Q: What is the target, and where does the binder sit?

A: It is a NIPSNAP protein from Clostridium, possibly a single domain of it. A helical minibinder of 65 residues lies across a site made of helices and a neighboring strand. Nothing here is measured: structures and binding effects are all model predictions.

Q: The target sequence is MFQLRTYTLASEEAAKIYLDIHWARHLKSLSKYGIKVHGVFLAKETNLAQVVALVSYEEGASISEVNAAYMKSPDLRADMEGFNIEDIISVDEILLEEAKYFQMEDDSRK

The starting binder is MSREEILREVMRFFDELMRRYAANKEKRERIESAWYYFFYQFRQGKNAEALREEFYDEIEEILSQ

This is the structural model for those sequences.
Amino acid sequence: MFQLRTYTLASEEAAKIYLDIHWARHLKSLSKYGIKVHGVFLAKETNLAQVVALVSYEEGASISEVNAAYMKSPDLRADMEGFNIEDIISVDEILLEEAKYFQMEDDSRK
Amino acid sequence: MSREEILREVMRFFDELMRRYAANKEKRERIESAWYYFFYQFRQGKNAEALREEFYDEIEEILSQ
Repeated sequence: MFQLRTYTLASEEAAKIYLDIHWARHLKSLSKYGIKVHGVFLAKETNLAQVVALVSYEEGASISEVNAAYMKSPDLRADMEGFNIEDIISVDEILLEEAKYFQMEDDSRK
Repeated sequence: MSREEILREVMRFFDELMRRYAANKEKRERIESAWYYFFYQFRQGKNAEALREEFYDEIEEILSQ
């Protein structure tokens, strides 16, 4: 199961910090929760400062339970240390169905 | 109450808690984690009244220990 996550930040500076520092930490921590990160990006050519992440969850996982476990954990607080979370203006999530003729590879050593 | 009024209410309470428990690292860390959980879900558009109730319940649990 794939999910597109879009974080709208208060400024381009906040978006760059979020991308460069805090998403690097997320890469390490999210794997504990069975969340794979396929890409994380700074949105371009928009009027909004946004970070976009493409993630997937293990087959059969409850996305809501997995995210709740992460969000309640000390891992979220540690990942976000030093970031003013009030700079996060909105978080948008879209569930995605993968096209049957194309499967995204999940092994970084492939 | 509007979503913004609820956010301001919870934020003021969170700020007060962080000042009140400034010397208690364990409680501060748990309160901060509860705040992050509230804030992220709030920015995801979840029901603000329900999130406020959940936050207050979690704080009561933290402070009872």

Each mutant builds on the incumbent, the best design so far. What does Y37F+F39Y do, in the binder's second helix?

A: Y37 rests on target A68, M71 and K72, and F39 on I85 and E86. The mutant ranks better and becomes the incumbent. F37 keeps the same partners, while Y39 also reaches I88 and hydrogen-bonds to the target backbone at E86 and I88. Those bonds may outweigh the ones binder R43 loses to I88 and I89.

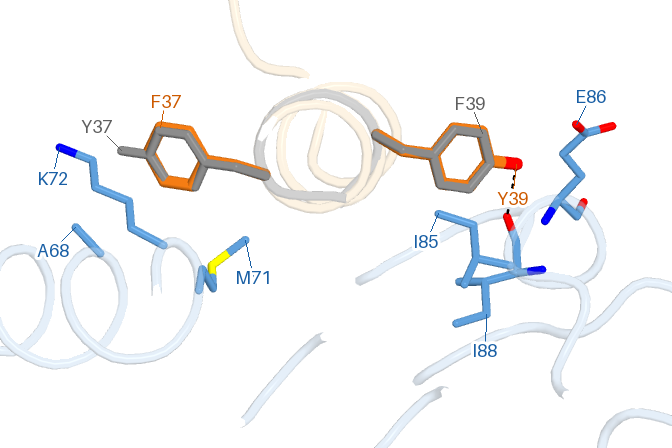
Y37F+F39Y beside target M71, K72, E86 and I88, with old side chains gray, new ones orange and target residues blue. In every panel, a dashed line is a polar contact in that particular model; the discussion ignores those that don't recur across predictions.

Q: What about E32R+S33Y, earlier in that helix?

A: E32 lies against target R77, and S33 hydrogen-bonds to it. Predicted affinity is far lower, and no reliable binding mode emerges. An arginine may repel R77, and tyrosine may be too bulky to replace serine.

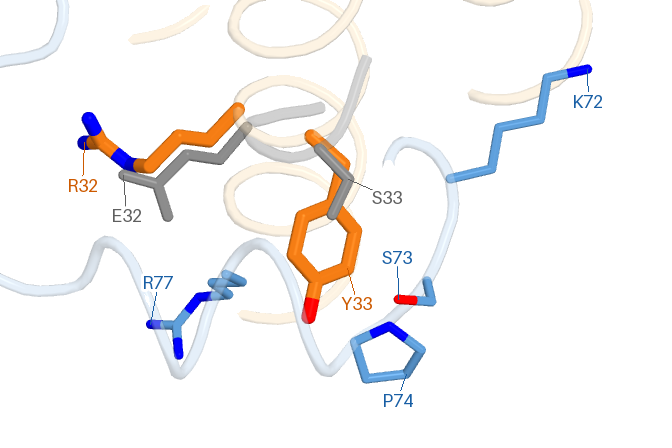
E32R+S33Y near target K72, S73 and R77.

Q: And Y39R+Y40F, in the same helix?

A: Y39 holds the target backbone at E86 and I88, while Y40 touches M71, L76 and I88. The pair ranks far worse, with an uncertain placement. Losing the Y39 ring and its hydrogen bonds is a plausible cause, though Y40F is not separately assessed.

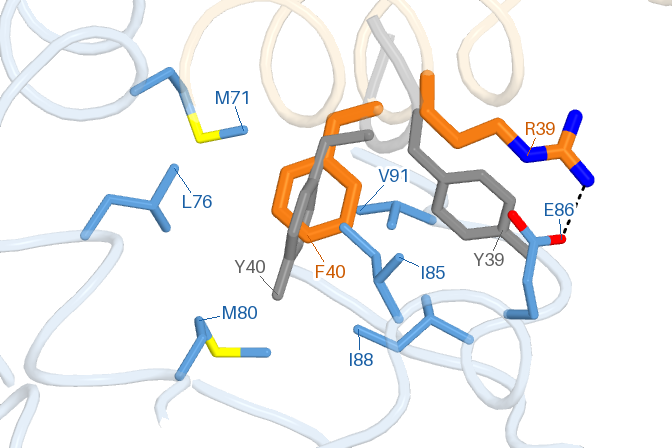
Y39R+Y40F among target M71, L76, E86 and I88.

Q: How does F37H+Q44Y fare?

A: F37 covers target A68, M71 and K72. Q44, at the end of the second helix, touches V91 and hydrogen-bonds to E93. The changes are expected to hurt greatly, and the model cannot dock the binder convincingly. Histidine may be too polar for its patch, or tyrosine too large for its space.

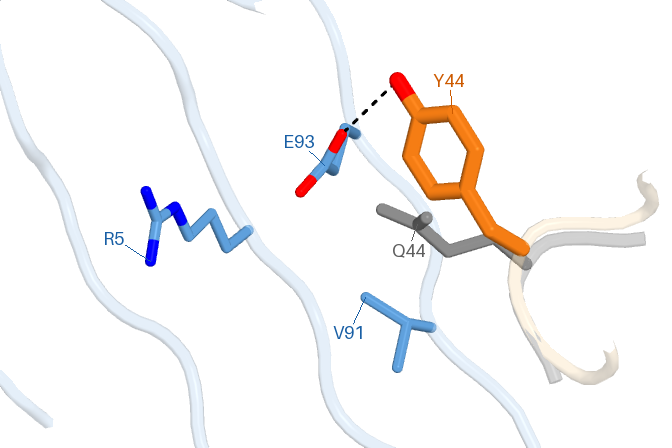
Q44Y beside target R5, V91 and E93.

Q: What happens with W35H+F37M?

A: W35, midway along that helix, leans on target I85, and F37 on A68, M71 and K72. This mutant ranks lower. H35 still meets I85, but M37 misses A68. Binder Y40 trades L76 for target Y7 and V91, and E32 and Y36 stop packing against R77. The smaller side chains may let the helix shift.

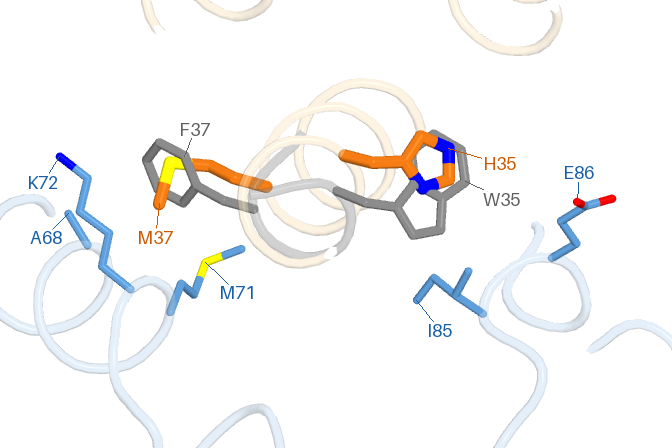
W35H+F37M near target A68, M71, K72 and I85.

Q: And E29K+Q44Y, toward opposite ends of that helix?

A: E29 forms a salt bridge with target R77, and Q44 contacts V91 and E93. Predicted affinity falls sharply, with no dependable pose. Lysine would turn attraction to R77 into repulsion. Q44Y is also suspect, having now appeared in two such mutants.

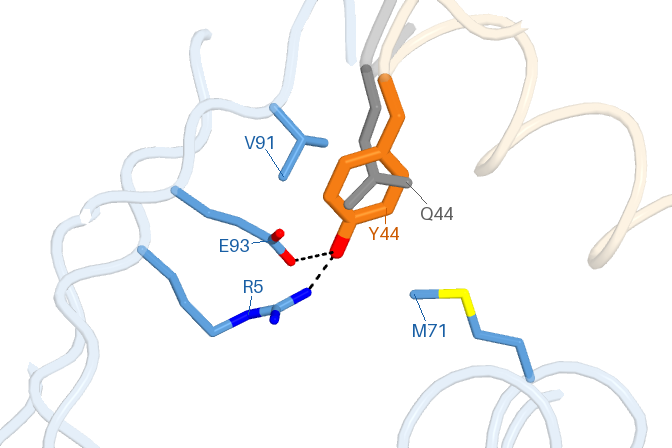
Q44Y near target R5, M71, V91 and E93.

Q: What of Y36M+F37W?

A: In the incumbent, Y36 lies against target L76, R77, M80 and I85, and F37 against A68, M71 and K72. The mutant ranks about the same and is not kept. M36 retains all its partners, suggesting that a flexible hydrophobic chain can serve there. W37 touches only K72, and the contacts do not explain why that costs nothing overall.

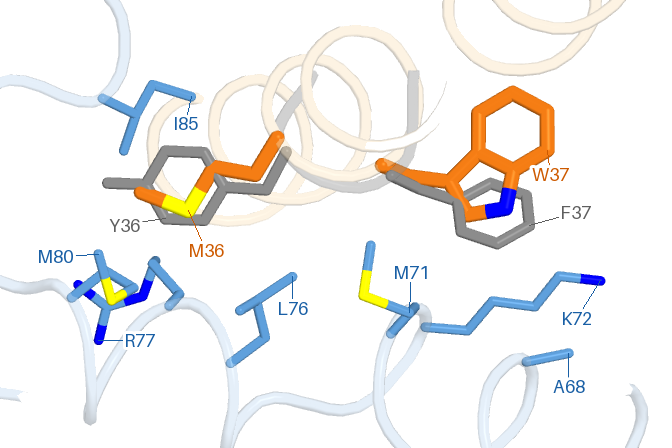
Y36M+F37W against target K72, L76, R77, M80 and I85.

Q: Y36F+Y39F removes two hydroxyls. What follows?

A: Y36 spans target L76, R77, M80 and I85, and Y39 bonds to the backbone of E86 and I88. The pair is expected to hurt. F36 loses M80, and F39 loses both hydrogen bonds, although binder R43 regains its hold on I88. This fits a useful role for the Y39 hydroxyl, without isolating it.

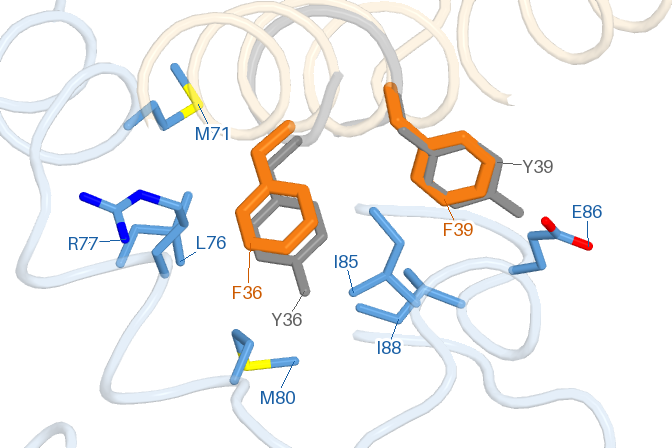
Y36F+Y39F beside target M80, I85, E86 and I88.

Q: How about E29Q+F37E?

A: E29 pairs with target R77, and F37 sits on A68, M71 and K72. The mutant ranks much lower, and its position on the target is unresolved. Glutamine cannot make the salt bridge, and glutamate probably suits the greasy surface of A68 and M71 poorly, even with K72 nearby.

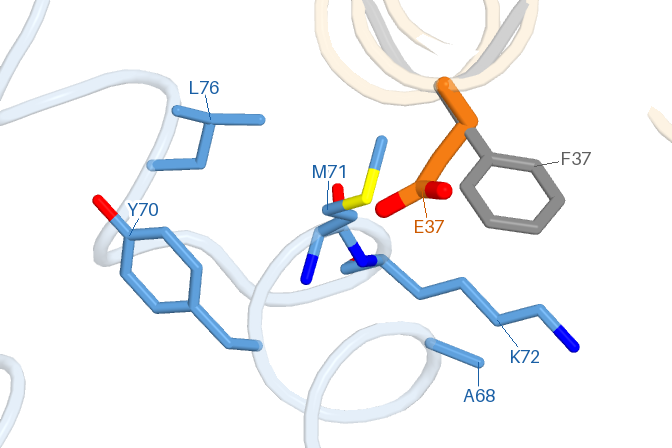
F37E overlaid on the earlier design's pose, near target A68, M71 and K72.

Q: And E32N+Y36D?

A: Both original residues touch target R77, and Y36 also covers L76, M80 and I85. Predicted affinity is much lower, with no trustworthy complex. A short, charged aspartate would likely leave that hydrophobic patch uncovered, and E32N removes a negative charge beside R77.

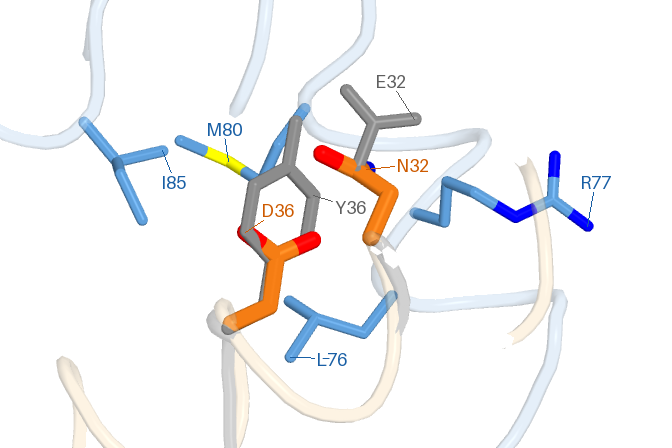
E32N+Y36D overlaid on the earlier design's pose, near target L76, R77, M80 and I85.

Q: What does E29D+Y40L do?

A: E29 has its salt bridge to target R77, and Y40 contacts M71, L76 and I88. This mutant ranks higher and takes over as incumbent. D29 keeps the bridge and adds a hydrogen bond to R77 involving backbone. L40 keeps M71 and L76 and exchanges I88 for I85. Either the shorter acid or the more compact hydrophobic side chain may fit more snugly.

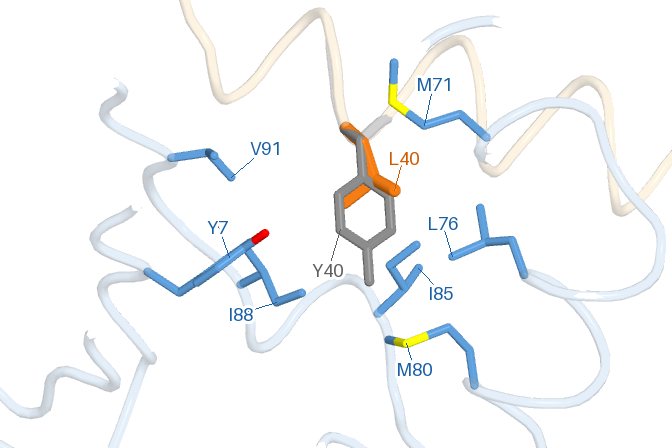
Y40L among target M71, L76, I85 and I88.

Q: What about M11K+Q44A?

A: M11, in the binder's first helix, touches target E86, while Q44 meets V91 and E93. The changes are expected to help, and both are carried forward. K11 forms a salt bridge with E86, and A44 keeps V91 but gives up E93. Binder K46 now pairs with E93 and binder E54 with K72, while Y36 loses M80. Better charge pairing is a likely reason.

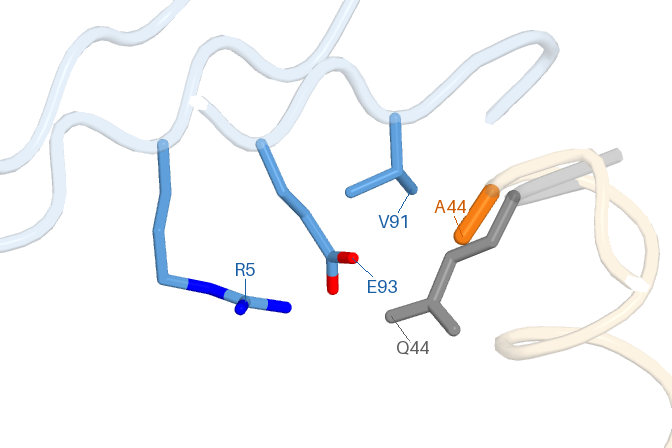
Q44A beside target R5, V91 and E93.

Q: And Y36F+R43K, both in the second helix?

A: Y36 touches target L76, R77 and I85. R43 rests on I89 and S90 and makes a backbone-to-backbone hydrogen bond with V91. The mutant ranks worse. K43 preserves those contacts and F36 adds M80, so the cost may lie elsewhere. The S33–R77, L40–M71 and E54–K72 contacts between binder and target disappear, and binder K25 approaches the similarly charged R77.

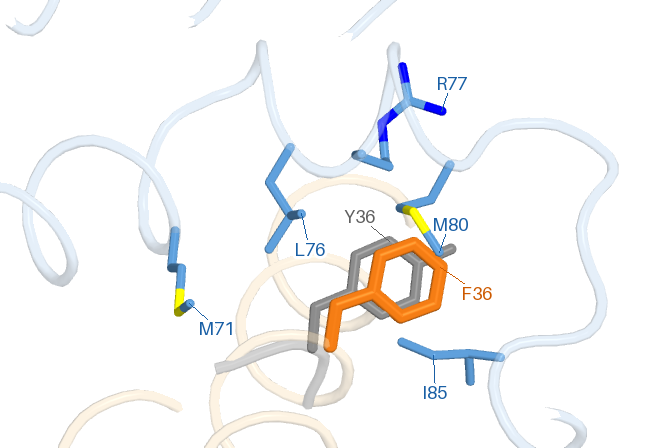
Y36F near target L76, R77, M80 and I85.

Q: How does L40R+E54D compare?

A: L40 nestles among target M71, L76 and I85, and E54, in the third helix, pairs with K72. Predicted affinity drops steeply. R40 touches M71, I85 and I88 but brings its positive charge close to target R5, probably a poor trade for leucine. D54 makes no lasting contact, and binder R43 and A44 lose S90 and V91, respectively.

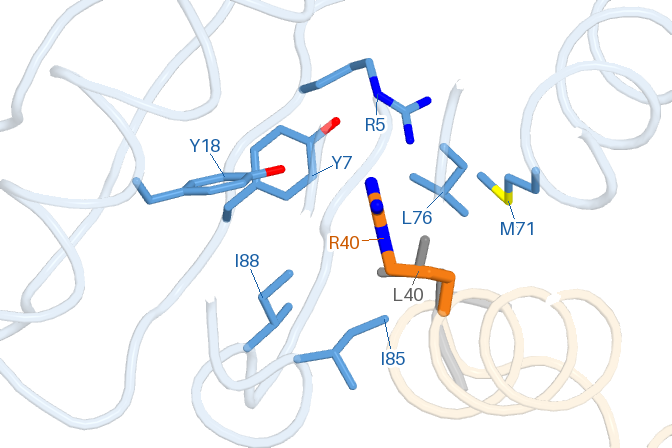
L40R near target R5, M71, I85 and I88.

Q: What happens with W35N+F37L?

A: W35 now leans on target E86, and F37 on A68, M71 and K72. The pair ranks lower. L37 keeps those partners, but N35 has no stable contact. Binder Q41 also leaves M71, and E54 leaves K72. Losing tryptophan's broad surface may matter, though position 37 has changed in both mutants that replace it.

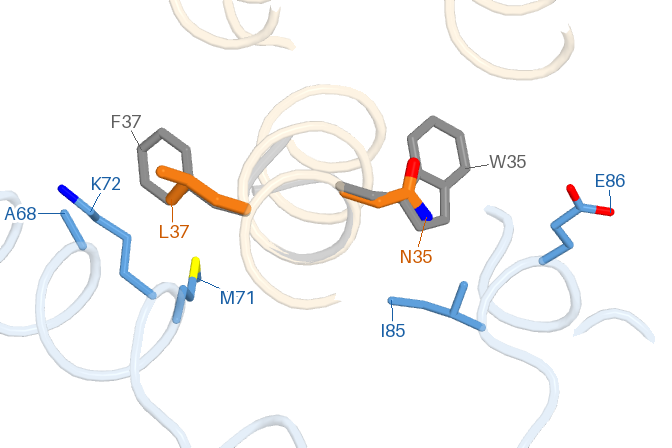
W35N+F37L beside target A68, M71, K72 and E86.

Q: And K11E+Q41V?

A: K11 makes the salt bridge to target E86, and Q41, in the second helix, touches M71. These changes are expected to hurt. E11 puts like charges together, a likely penalty, and V41 only grazes M71. The bridges from binder K46 and E54 also vanish.

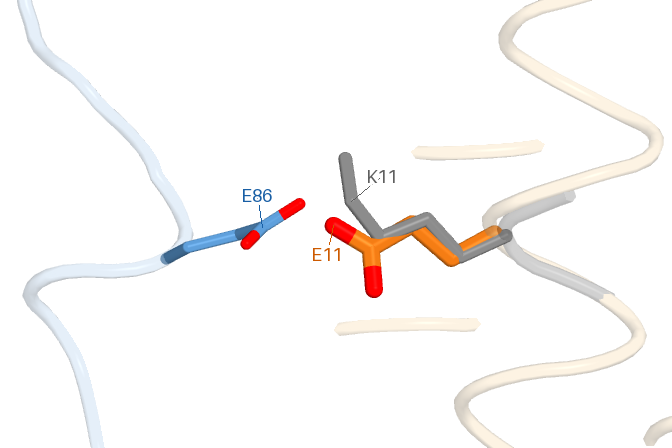
K11E beside target E86.

Q: What of K46R+E54K?

A: K46, in a binder loop, pairs with target E93, and E54 with K72. Predicted affinity is essentially unchanged, so the incumbent stays. R46 maintains its salt bridge, while K54 finds no steady partner. Either the bridge to K72 matters little, or arginine offsets its loss.

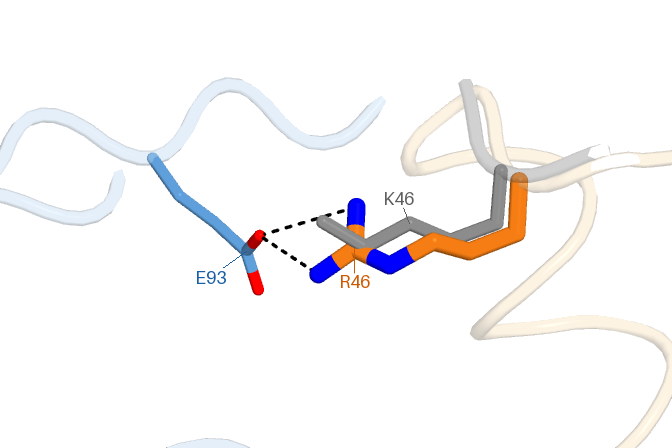
K46R beside target E93.

Q: How does Y36D+Y39E fare?

A: Y36 covers target L76, R77 and I85, while Y39 touches I85 and bonds to the backbone of E86 and I88. The mutant ranks far worse, and no credible pose is found. Two acids replace rings on a largely hydrophobic surface, and E39 may also repel E86.

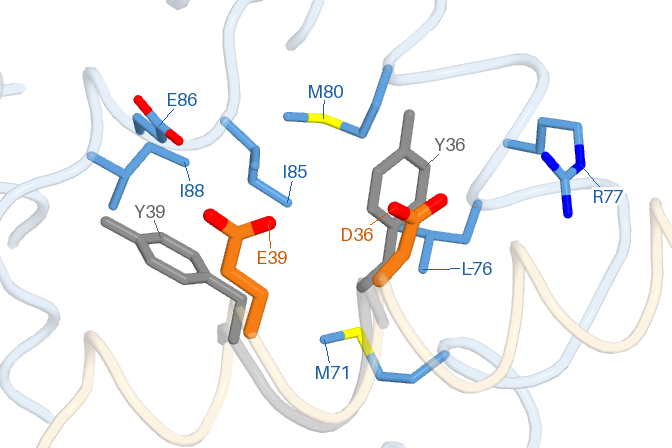
Y36D+Y39E near target L76, I85, E86 and I88.

Q: Which design is best overall?

A: The one carrying M11K+E29D+Y37F+F39Y+Y40L+Q44A. It ranks far better than the start, and its predicted interface is confident. Its sequence is MSREEILREVKRFFDELMRRYAANKEKRDRIESAWYFFYLQFRAGKNAEALREEFYDEIEEILSQ

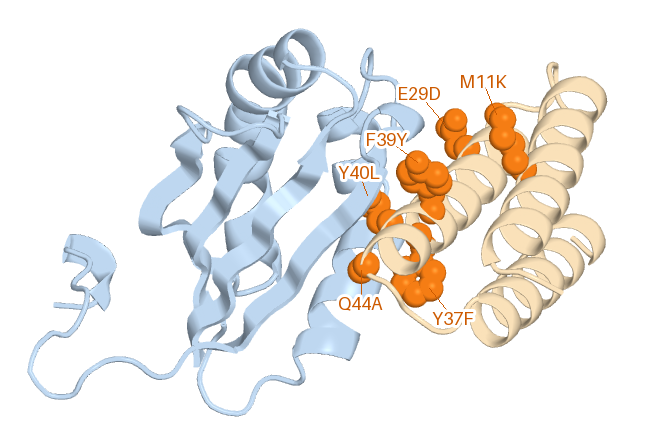
The final complex, with the target pale blue, the binder pale orange and side chains that differ from the start as orange spheres.

Q: What does this target want from a binder?

A: The changes come in pairs, so individual preferences are inferences. The predictions favor a helix with a hydrophobic center: Y36 on target L76 and I85, F37 on A68 and M71, and L40 on M71, L76 and I85, with W35 alongside. Methionine at 36 with tryptophan at 37 is tolerated. Position 39 favors tyrosine, which can bond to the target backbone, while R43 and a small residue at 44 sit against the strand.

Around that center, the predictions favor complementary charges: D29 and E32 near target R77, with S33 bonding to it, lysine at 11 for E86, and lysine or arginine at 46 for E93. They disfavor charged residues at 36, 37, 39 and 40, tyrosine at 33 or 44, and like charges facing R77, E86 or R5.